The starting design was an antibody Fv set against the bacterial sulfur carrier protein ThiS.

Target sequence: MVNVLVNGEETELDNGLTVAGLVETLGLKSRRVAVELNRDVLSRERWQETTLRERDQIEIVQFVGGG

Starting design: VH: QVQLQQSGPRLVRPSQTLSLTCAISGDSVSKSRILWSWIRQSPSRGLEWLGRTLIFESVINDYAVSVKSRITVNPDTSRNQFTLQLNSVTPEDTALYYCARGILFRYYFDIWGQGTLVTVSS VL: QSALTQPASVSGSPGQSITISCTGTSSNIRYMRYVSWYQQHPDKAPKVLLYEVSKRASGVSSRFSGSKSGNTASLTISGLQAEDQADYHCSSLESPTYYVFGGGTKLTVL

Predicted starting complex, target first:
């Protein structure tokens, strides 16, 4: 288990979970989601290769989109 | 250094469309980490966020619930600007209108335009 | 009515410290970590002072500080100066997408 911050809230995650896995676990549609990891914007192509680590700070923004 | 310069008519009749333009210098409307917003200010409501546009893989627009049926915000990459259109205005839309820049994940507005007072009256 | 409540006015004398409060509703408490503060002089656009509760924007004096407790954020101005006389606005997220501003506080320097 690793302990991270997701949008400022302490969250316990399985070892080895990737950013892509976290986004999926939260039920988010990836096309309208931006991720910041440790104060750096993480591009979508890096989500699958990026493993979450102890004390990582993640901000996730989902855009509503203006229909 | 970044500057936002506003333009547009200052008097609009009820039921018509309010249209404003925000020209950007020192930055680009297409920069993928920038949120381009419109905010208005009136004595009765104070500051009120209206909506934004950003280019994040595609153009994404988000609008305040109170105006979402009447508002459009669009980027214009060829002129390096973004626009506000607010349809079906009433005197309650009389306000000082600002454009503003925000940075994705920073949740505040660091650069503001000079303001445009728009009066809606007959 | 704004979801963020500020006092309509506060006053202080030069050299004193004053505090301006910004109180969210219970539904806003999770977003109070994103509070920002703006100073607005007459006929000027707002200028950001603080973001993320307590972080100072570039070029902002250390006389401006911020804190938060529960659903209330506070802006403190120490060593009050005549040029601090202005309107002060707080802002935060109302949702992951939407922003809200407080009603504003007029600071008078006596």
């Amino acid at each position: 288990m690793v302990n991270v911050l997701v949008n400022g809230e302490e969250t316990e995650l399985d070892n080895g979970l990737t950013v892509a896995g976290l986004v999926e676990t939260l039920g988010l549609k990836s096309r309208r989601v931006a991720v910041e990891l440790n104060r750096d914007v993480l591009s979508r192509e890096r989500w699958q290769e990026t493993t979450l680590r102890e004390r990582d700070q993640i901000e996730i923004v989902q855009f509503v989109g203006g229909g | 250094q970044v500057q936002l310069q506003q333009s547009g008519p200052r008097l609009v009749r009820p039921s018509q469309t309010l249209s404003l333009t925000c020209a950007i210098s020192g930055d680009s409307v297409s920069k993928s980490r920038i949120l381009w917003s419109w905010i208005r200010q009136s004595p009765s409501r104070g500051l009120e966020w209206l909506g934004r546009t950003l280019i994040f893989e595609s153009v994404i627009n988000d609008y305040a619930v109170s105006v979402k049926s009447r508002i459009t915000v669009n980027p214009d990459t060829s002129r390096n600007q973004f626009t506000l259109q607010l349809n079906s205005v009433t005197p309650e839309d009389t306000a000082l209108y600002y454009c503003a820049r925000g940075i994705l994940f920073r949740y505040y507005f660091d650069i503001w335009g000079q303001g445009t007072l728009v009066t809606v009256s007959s | 009515q704004s979801a963020l409540t500020q006092p309509a006015s506060v006053s202080g004398s030069p050299g004193q410290s004053i505090t301006i409060s910004c109180t969210g509703t219970s539904s806003n408490i999770r977003y109070m970590r994103y509070v920002s503060w703006y100073q607005q002089h007459p006929d000027k656009a707002p200028k950001v002072l603080l973001y993320e509760v307590s972080k100072r924007a570039s070029g902002v004096s250390s006389r401006f500080s911020g804190s938060k407790s529960g659903n209330t954020a506070s802006l403190t101005i120490s060593g009050l100066q005549a040029e601090d006389q202005a309107d002060y606005h707080c802002s935060s997220l109302e949702s992951p997408t939407y922003y809200v501003f407080g009603g504003g506080t007029k600071l008078t320097v006596l």

Residues are numbered sequentially along each chain, without an antibody numbering scheme. Every structure and binding effect described here was computed, and none was measured.

The third heavy-chain loop, CDR-H3, lay across the target's strands, with heavy-chain Phe105 at the centre and heavy-chain Arg106 paired with target Glu36. Heavy-chain Leu54, Phe56, Ile60 and Leu104 gathered around target Phe63, while heavy-chain Asp62 hydrogen-bonded to the backbone of the target's tail at Val64 and Gly65. The first light-chain loop, CDR-L1, met the target at Gly8 and Glu59.

## Step 1: Heavy-chain Arg106

The heavy-chain swap R106D gave a predicted loss. The arginine had formed a salt bridge with target Glu36, despite lying near the like charge of target Arg39. Aspartate held no lasting contact with either. The bridge was probably worth more than the repulsion cost, and the starting sequence remained the working design.

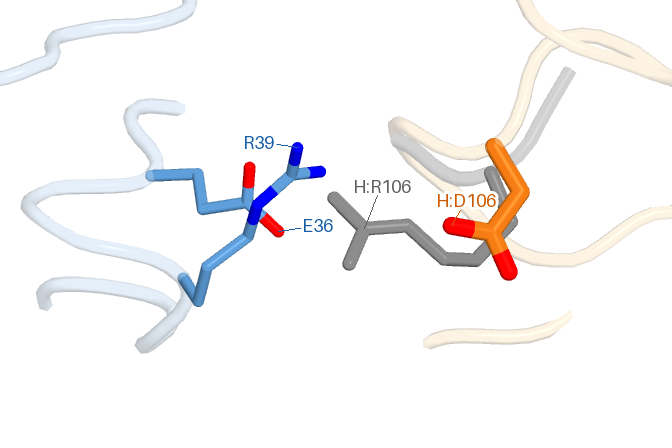
Heavy-chain R106D beside target Glu36 and Arg39, with the old side chain gray, the new one orange and target residues blue. In every panel, a dashed line is a polar contact in that particular model; only those that persist from model to model count as bonds in the text.

## Step 2: Heavy-chain Phe105

A large predicted loss followed heavy-chain F105M. The phenylalanine had rested against target Ala34, Val35, Glu36, Val41, Glu59 and Val61, and with methionine the complex could not be modelled reliably. Methionine is also hydrophobic, so this strand surface seemed to need the breadth and rigidity of the ring.

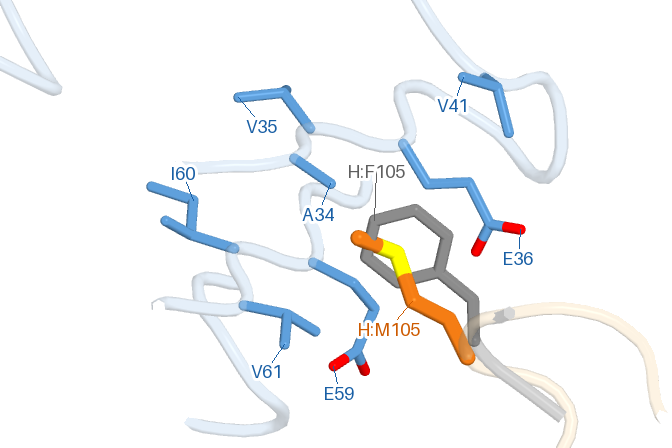
Heavy-chain F105M among target Ala34, Val35, Glu36, Val41, Glu59 and Val61.

## Step 3: Neighbours in CDR-L1

Light-chain R33H + Y34K came out as a predicted loss. Light-chain Arg33 had leaned on target Gly8, and histidine kept that contact while also lying against target Asn7 and hydrogen-bonding to its backbone. At light-chain position 34, lysine replaced the tyrosine's hydrogen bond and packing at target Glu59 with a salt bridge. These reasonable-looking contacts did not explain the result, and neither swap could be blamed alone.

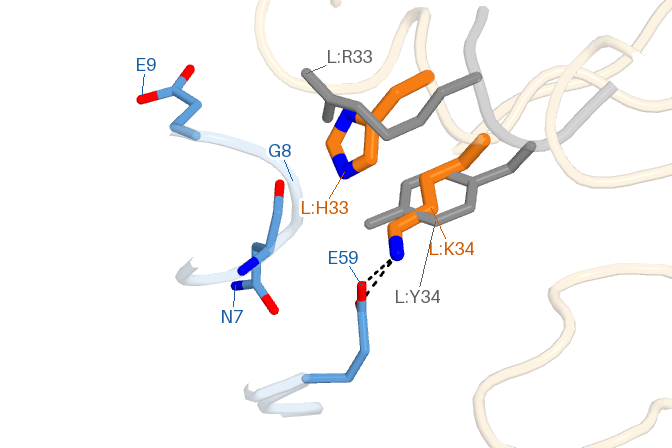
Light-chain R33H + Y34K with target Asn7, Gly8, Glu9 and Glu59.

## Step 4: The first loop of each chain

Heavy-chain R33K + light-chain R30W produced a predicted loss. Heavy-chain Arg33 had sat against target Val41, while light-chain Arg30 only grazed target Glu9. The variant had no dependable placement, so its contacts could not be read. Trading a positive charge for a bulky ring near a glutamate may have hurt, but the swaps were not separated here.

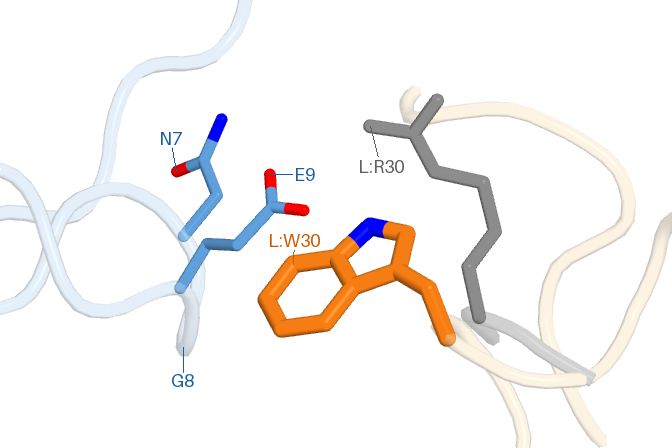
Light-chain R30W near target Asn7, Gly8 and Glu9.

## Step 5: The second loop of each chain

With heavy-chain L54R + light-chain K55I, the predicted loss was large. Heavy-chain Leu54 had packed against target Phe63, and light-chain Lys55 had stood near the like-charged target Arg39. Afterwards, the Fv's position on the target was uncertain. Putting a charge into the nonpolar cluster around Phe63 plausibly outweighed any relief from removing the lysine, though either swap could have contributed.

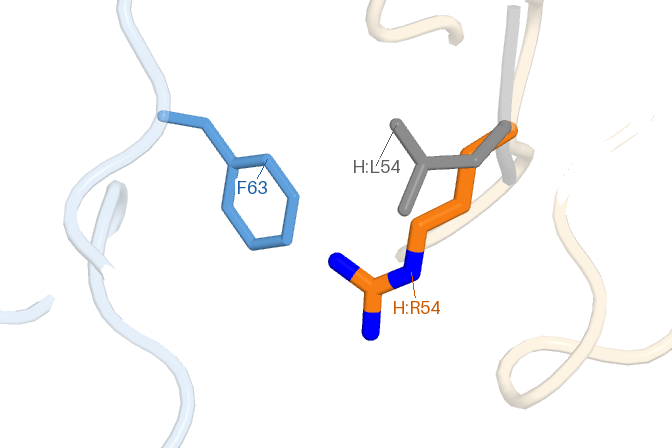
Heavy-chain L54R next to target Phe63.

## Step 6: Heavy-chain Glu57

Heavy-chain E57D left predicted binding about the same. The glutamate had reached from CDR-H2 to form a salt bridge with Arg44 on a target helix, whereas the shorter aspartate made no persistent contact. That bridge apparently contributed little. The working design kept its glutamate.

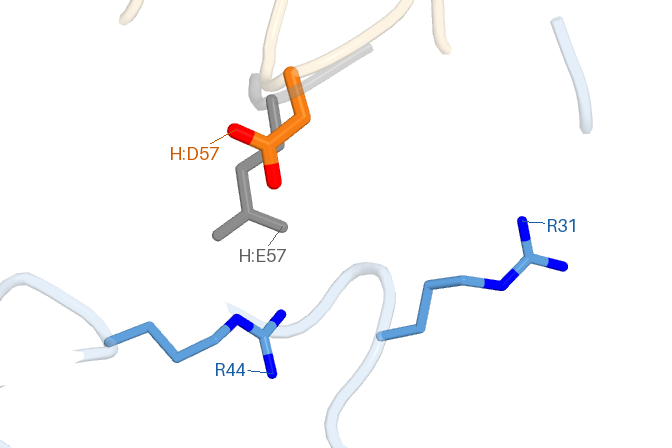
Heavy-chain E57D with target Arg31 and Arg44.

## Step 7: Heavy-chain Ile60

The prediction was essentially unchanged by heavy-chain I60L. Both isomers packed against target Phe63, suggesting that either hydrophobic shape would serve. Elsewhere, heavy-chain Phe56 and Leu104 came away from that ring, and light-chain Arg30 settled against target Glu9. The swap was not kept.

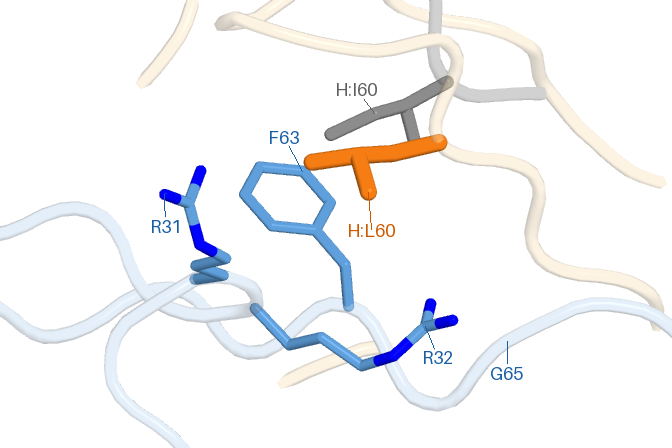
Heavy-chain I60L among target Arg31, Arg32, Phe63 and Gly65.

## Step 8: Heavy-chain Gly102

Heavy-chain G102S brought a predicted gain and entered the working design. Neither glycine nor serine held a steady contact with the target. The new packing appeared in CDR-H2, where heavy-chain Phe56 met target Val33 and heavy-chain Ile60 met target Arg32. The effect was presumably indirect: serine allows less backbone freedom than glycine and may have steadied CDR-H3, adjusting how the Fv sat.

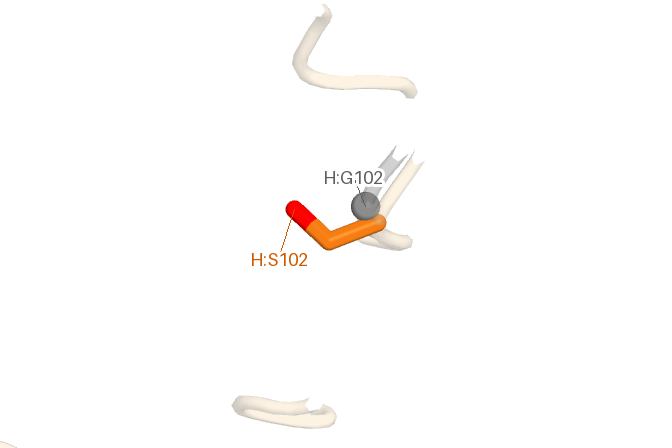
Heavy-chain G102S, with no target residue near enough to be drawn.

## Step 9: Heavy-chain Arg33 and Leu54

Heavy-chain R33K + L54F yielded a predicted gain, and both swaps were carried forward. Lysine lay against target Val41 as arginine had, and phenylalanine took over the leucine's contact with target Phe63. Light-chain Thr97 also reached Phe63, while heavy-chain Phe56 left it and heavy-chain Tyr107 lost its hydrogen bond to target Glu59. Packing between the aromatic rings was an attractive explanation, but the credit belonged to the pair. Since lysine was acceptable here, the light-chain tryptophan became the likelier culprit in step 4.

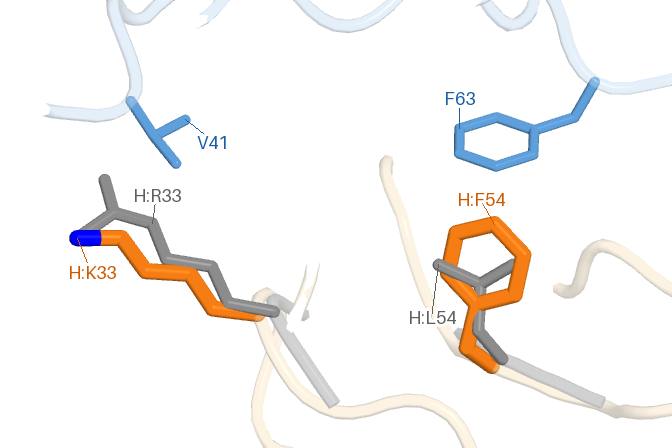
Heavy-chain R33K + L54F with target Val41 and Phe63.

## Step 10: CDR-H3 and CDR-L1

Heavy-chain F105M + light-chain R33K led to a large predicted loss. In the working design, heavy-chain Phe105 still covered the strand surface. Light-chain Arg33 by now packed against target Asn7 and Gly8, hydrogen-bonded to the Asn7 backbone and formed a salt bridge with target Glu59. No trustworthy arrangement emerged for the variant. The methionine had been very costly alone in step 2, so this result said little about the lysine.

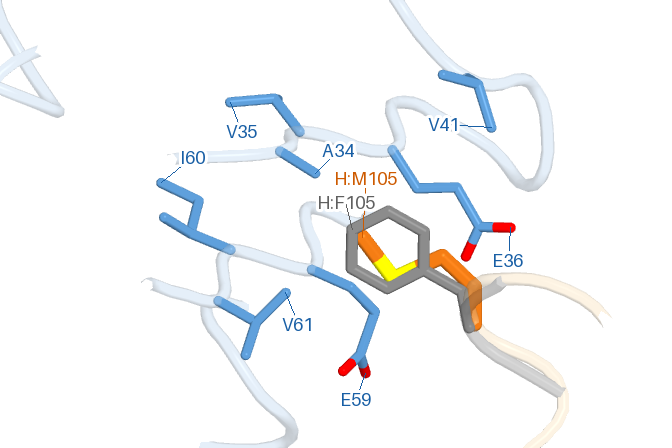
Heavy-chain F105M, laid onto the earlier design's pose, among target Ala34, Val35, Glu36, Val41, Glu59 and Val61.

## Step 11: Light-chain Arg33

On its own, light-chain R33N caused a large predicted loss. Asparagine merely brushed target Gly8, giving up the arginine's hold on target Asn7 and Glu59. Heavy-chain Ile60 also left target Arg32, and light-chain Thr97 left target Phe63. Hydrogen bonds gained from heavy-chain Tyr107 to target Glu59 and from light-chain Tyr34 to the target Asn7 backbone did not compensate. Arginine's length and charge probably let it engage both the loop and the acidic strand residue, which a short neutral amide could not do.

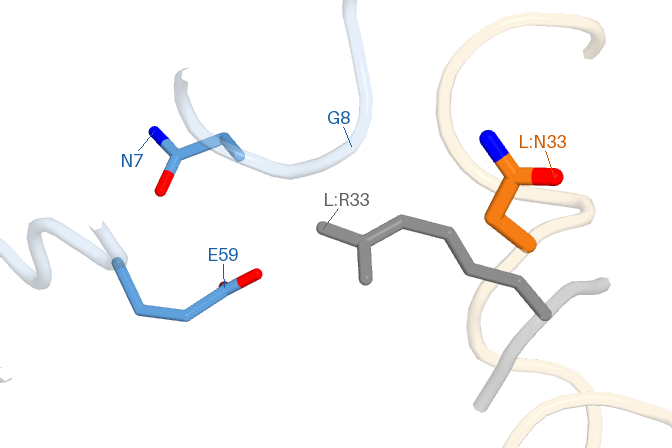
Light-chain R33N beside target Asn7, Gly8 and Glu59.

## Step 12: CDR-H2 and CDR-L3

The result of heavy-chain F56I + light-chain P96R was a large predicted loss. Heavy-chain residue 56 shifted its contact from target Ala34 to Phe63. Light-chain Pro96 had scarcely reached target Val61, whereas arginine lay against target Ile60 and Gln62, with a main-chain hydrogen bond to the latter. Heavy-chain Leu104 and Tyr107 gained packing on target Val61, and Tyr107 regained its bond to target Glu59, although light-chain Thr97 lost target Phe63. The fuller set of contacts did not account for the outcome. Losing proline's restraint on its loop, or introducing a branched isoleucine, might have carried a cost.

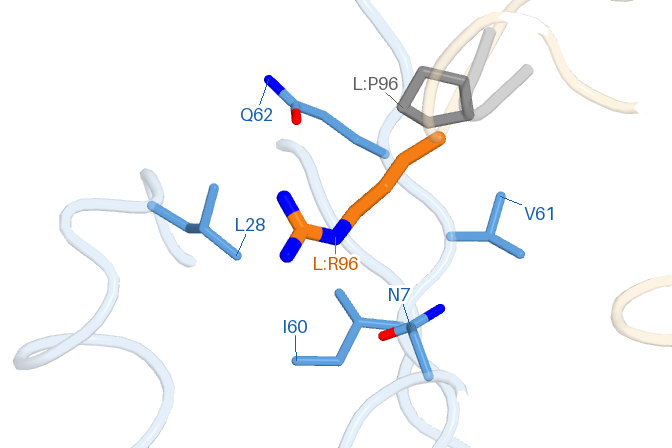
Light-chain P96R with target Asn7, Leu28, Ile60, Val61 and Gln62.

## Step 13: Light-chain Tyr34

A predicted gain came from light-chain Y34H, which joined the working design. Tyrosine had hydrogen-bonded to target Glu59, and histidine hardly touched it, so the contacts offered no direct explanation. Perhaps the smaller ring left that glutamate freer to pair with light-chain Arg33.

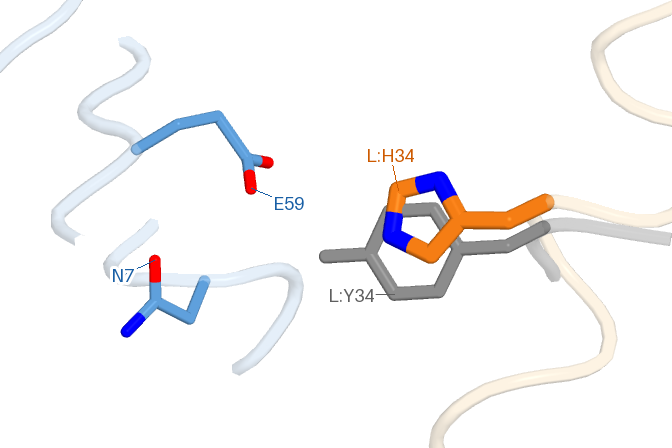
Light-chain Y34H near target Asn7 and Glu59.

## Step 14: Heavy-chain Phe54

Heavy-chain F54M made no appreciable difference to predicted binding. Methionine packed against target Phe63 just as phenylalanine had, which argued that nonpolar bulk mattered more here than aromaticity. Phenylalanine stayed in the working design.

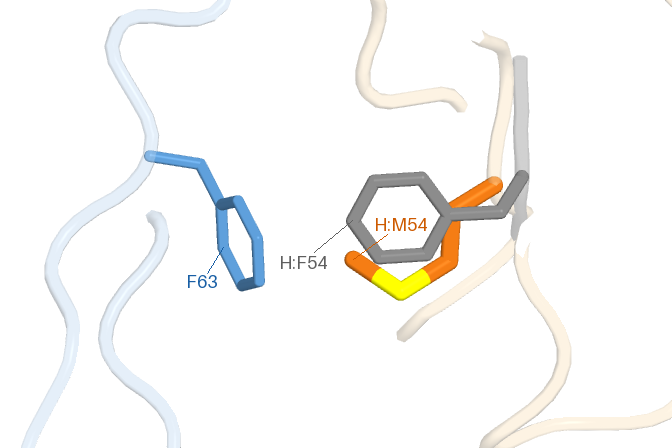
Heavy-chain F54M next to target Phe63.

## Step 15: Heavy-chain Phe56

Predicted binding held level with heavy-chain F56L. Leucine preserved the contact with target Ala34 and added target Arg32. Nearby, heavy-chain Glu57 packed against target Arg44, and heavy-chain Asn61 met target Gly67 through packing and a main-chain hydrogen bond. The ring thus seemed dispensable, but the extra contacts brought no clear advantage and the swap was not adopted.

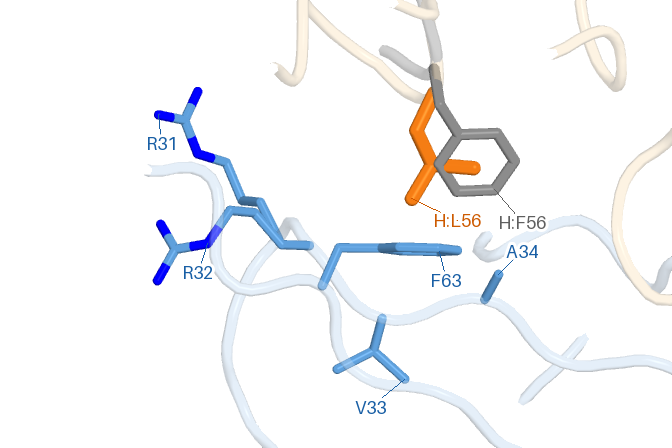
Heavy-chain F56L among target Arg31, Arg32, Val33, Ala34 and Phe63.

## Step 16: Heavy-chain Arg106 revisited

Made in the updated working design, heavy-chain R106D gave a predicted loss. As in step 1, the salt bridge to target Glu36 disappeared, and aspartate formed no stable pairing with target Arg39. The preference for arginine over aspartate had survived the changes around it.

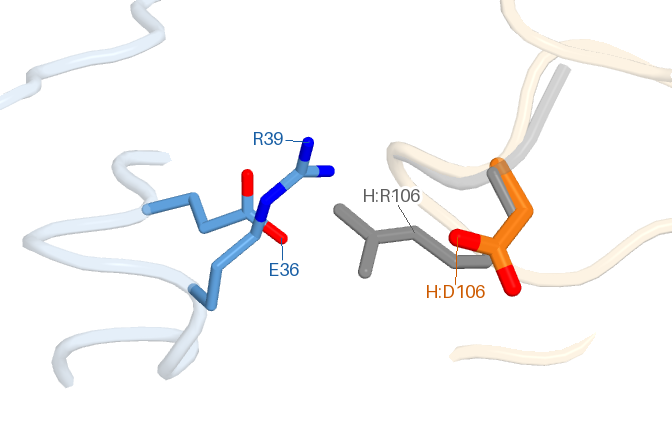
Heavy-chain R106D beside target Glu36 and Arg39.

## The final design and what ThiS wants

The best design was the one from step 13, carrying heavy-chain R33K + L54F + G102S and light-chain Y34H. It showed a large predicted gain over the start, and its interface was modelled with confidence.

Final design: VH: QVQLQQSGPRLVRPSQTLSLTCAISGDSVSKSKILWSWIRQSPSRGLEWLGRTFIFESVINDYAVSVKSRITVNPDTSRNQFTLQLNSVTPEDTALYYCARSILFRYYFDIWGQGTLVTVSS VL: QSALTQPASVSGSPGQSITISCTGTSSNIRYMRHVSWYQQHPDKAPKVLLYEVSKRASGVSSRFSGSKSGNTASLTISGLQAEDQADYHCSSLESPTYYVFGGGTKLTVL

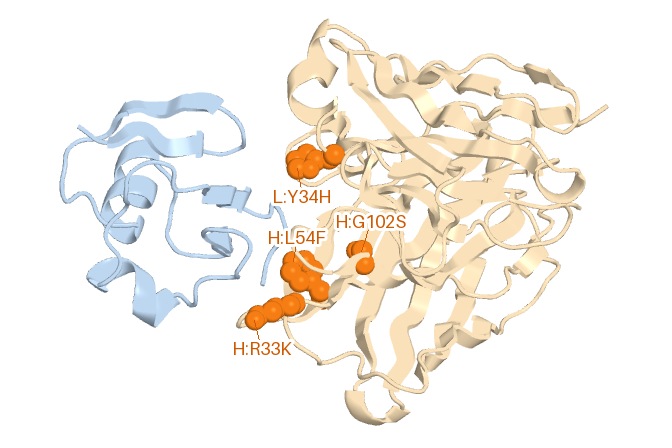
The whole final complex, with the target pale blue, the binder pale orange and side chains that differ from the start as orange spheres.

The predictions favored a broad aromatic ring at heavy-chain position 105, lying across the target's strands. They also favored arginine at light-chain position 33, spanning target Asn7, Gly8 and Glu59, and at heavy-chain position 106, facing target Glu36. Around target Phe63 and Ala34 they accepted various nonpolar side chains on the heavy chain: phenylalanine or methionine at 54, phenylalanine or leucine at 56, and isoleucine or leucine at 60. Heavy-chain Ser102 and light-chain His34 were preferred despite little or no target contact.

The clearest swaps to avoid, by these predictions, were methionine for the central ring, a short neutral residue for light-chain Arg33, and charge reversal at heavy-chain Arg106. Arginine at heavy-chain 54 or light-chain 96, and tryptophan at light-chain 30, were also suspect, though each was tried only alongside another swap. Added contacts alone were a poor guide to predicted binding.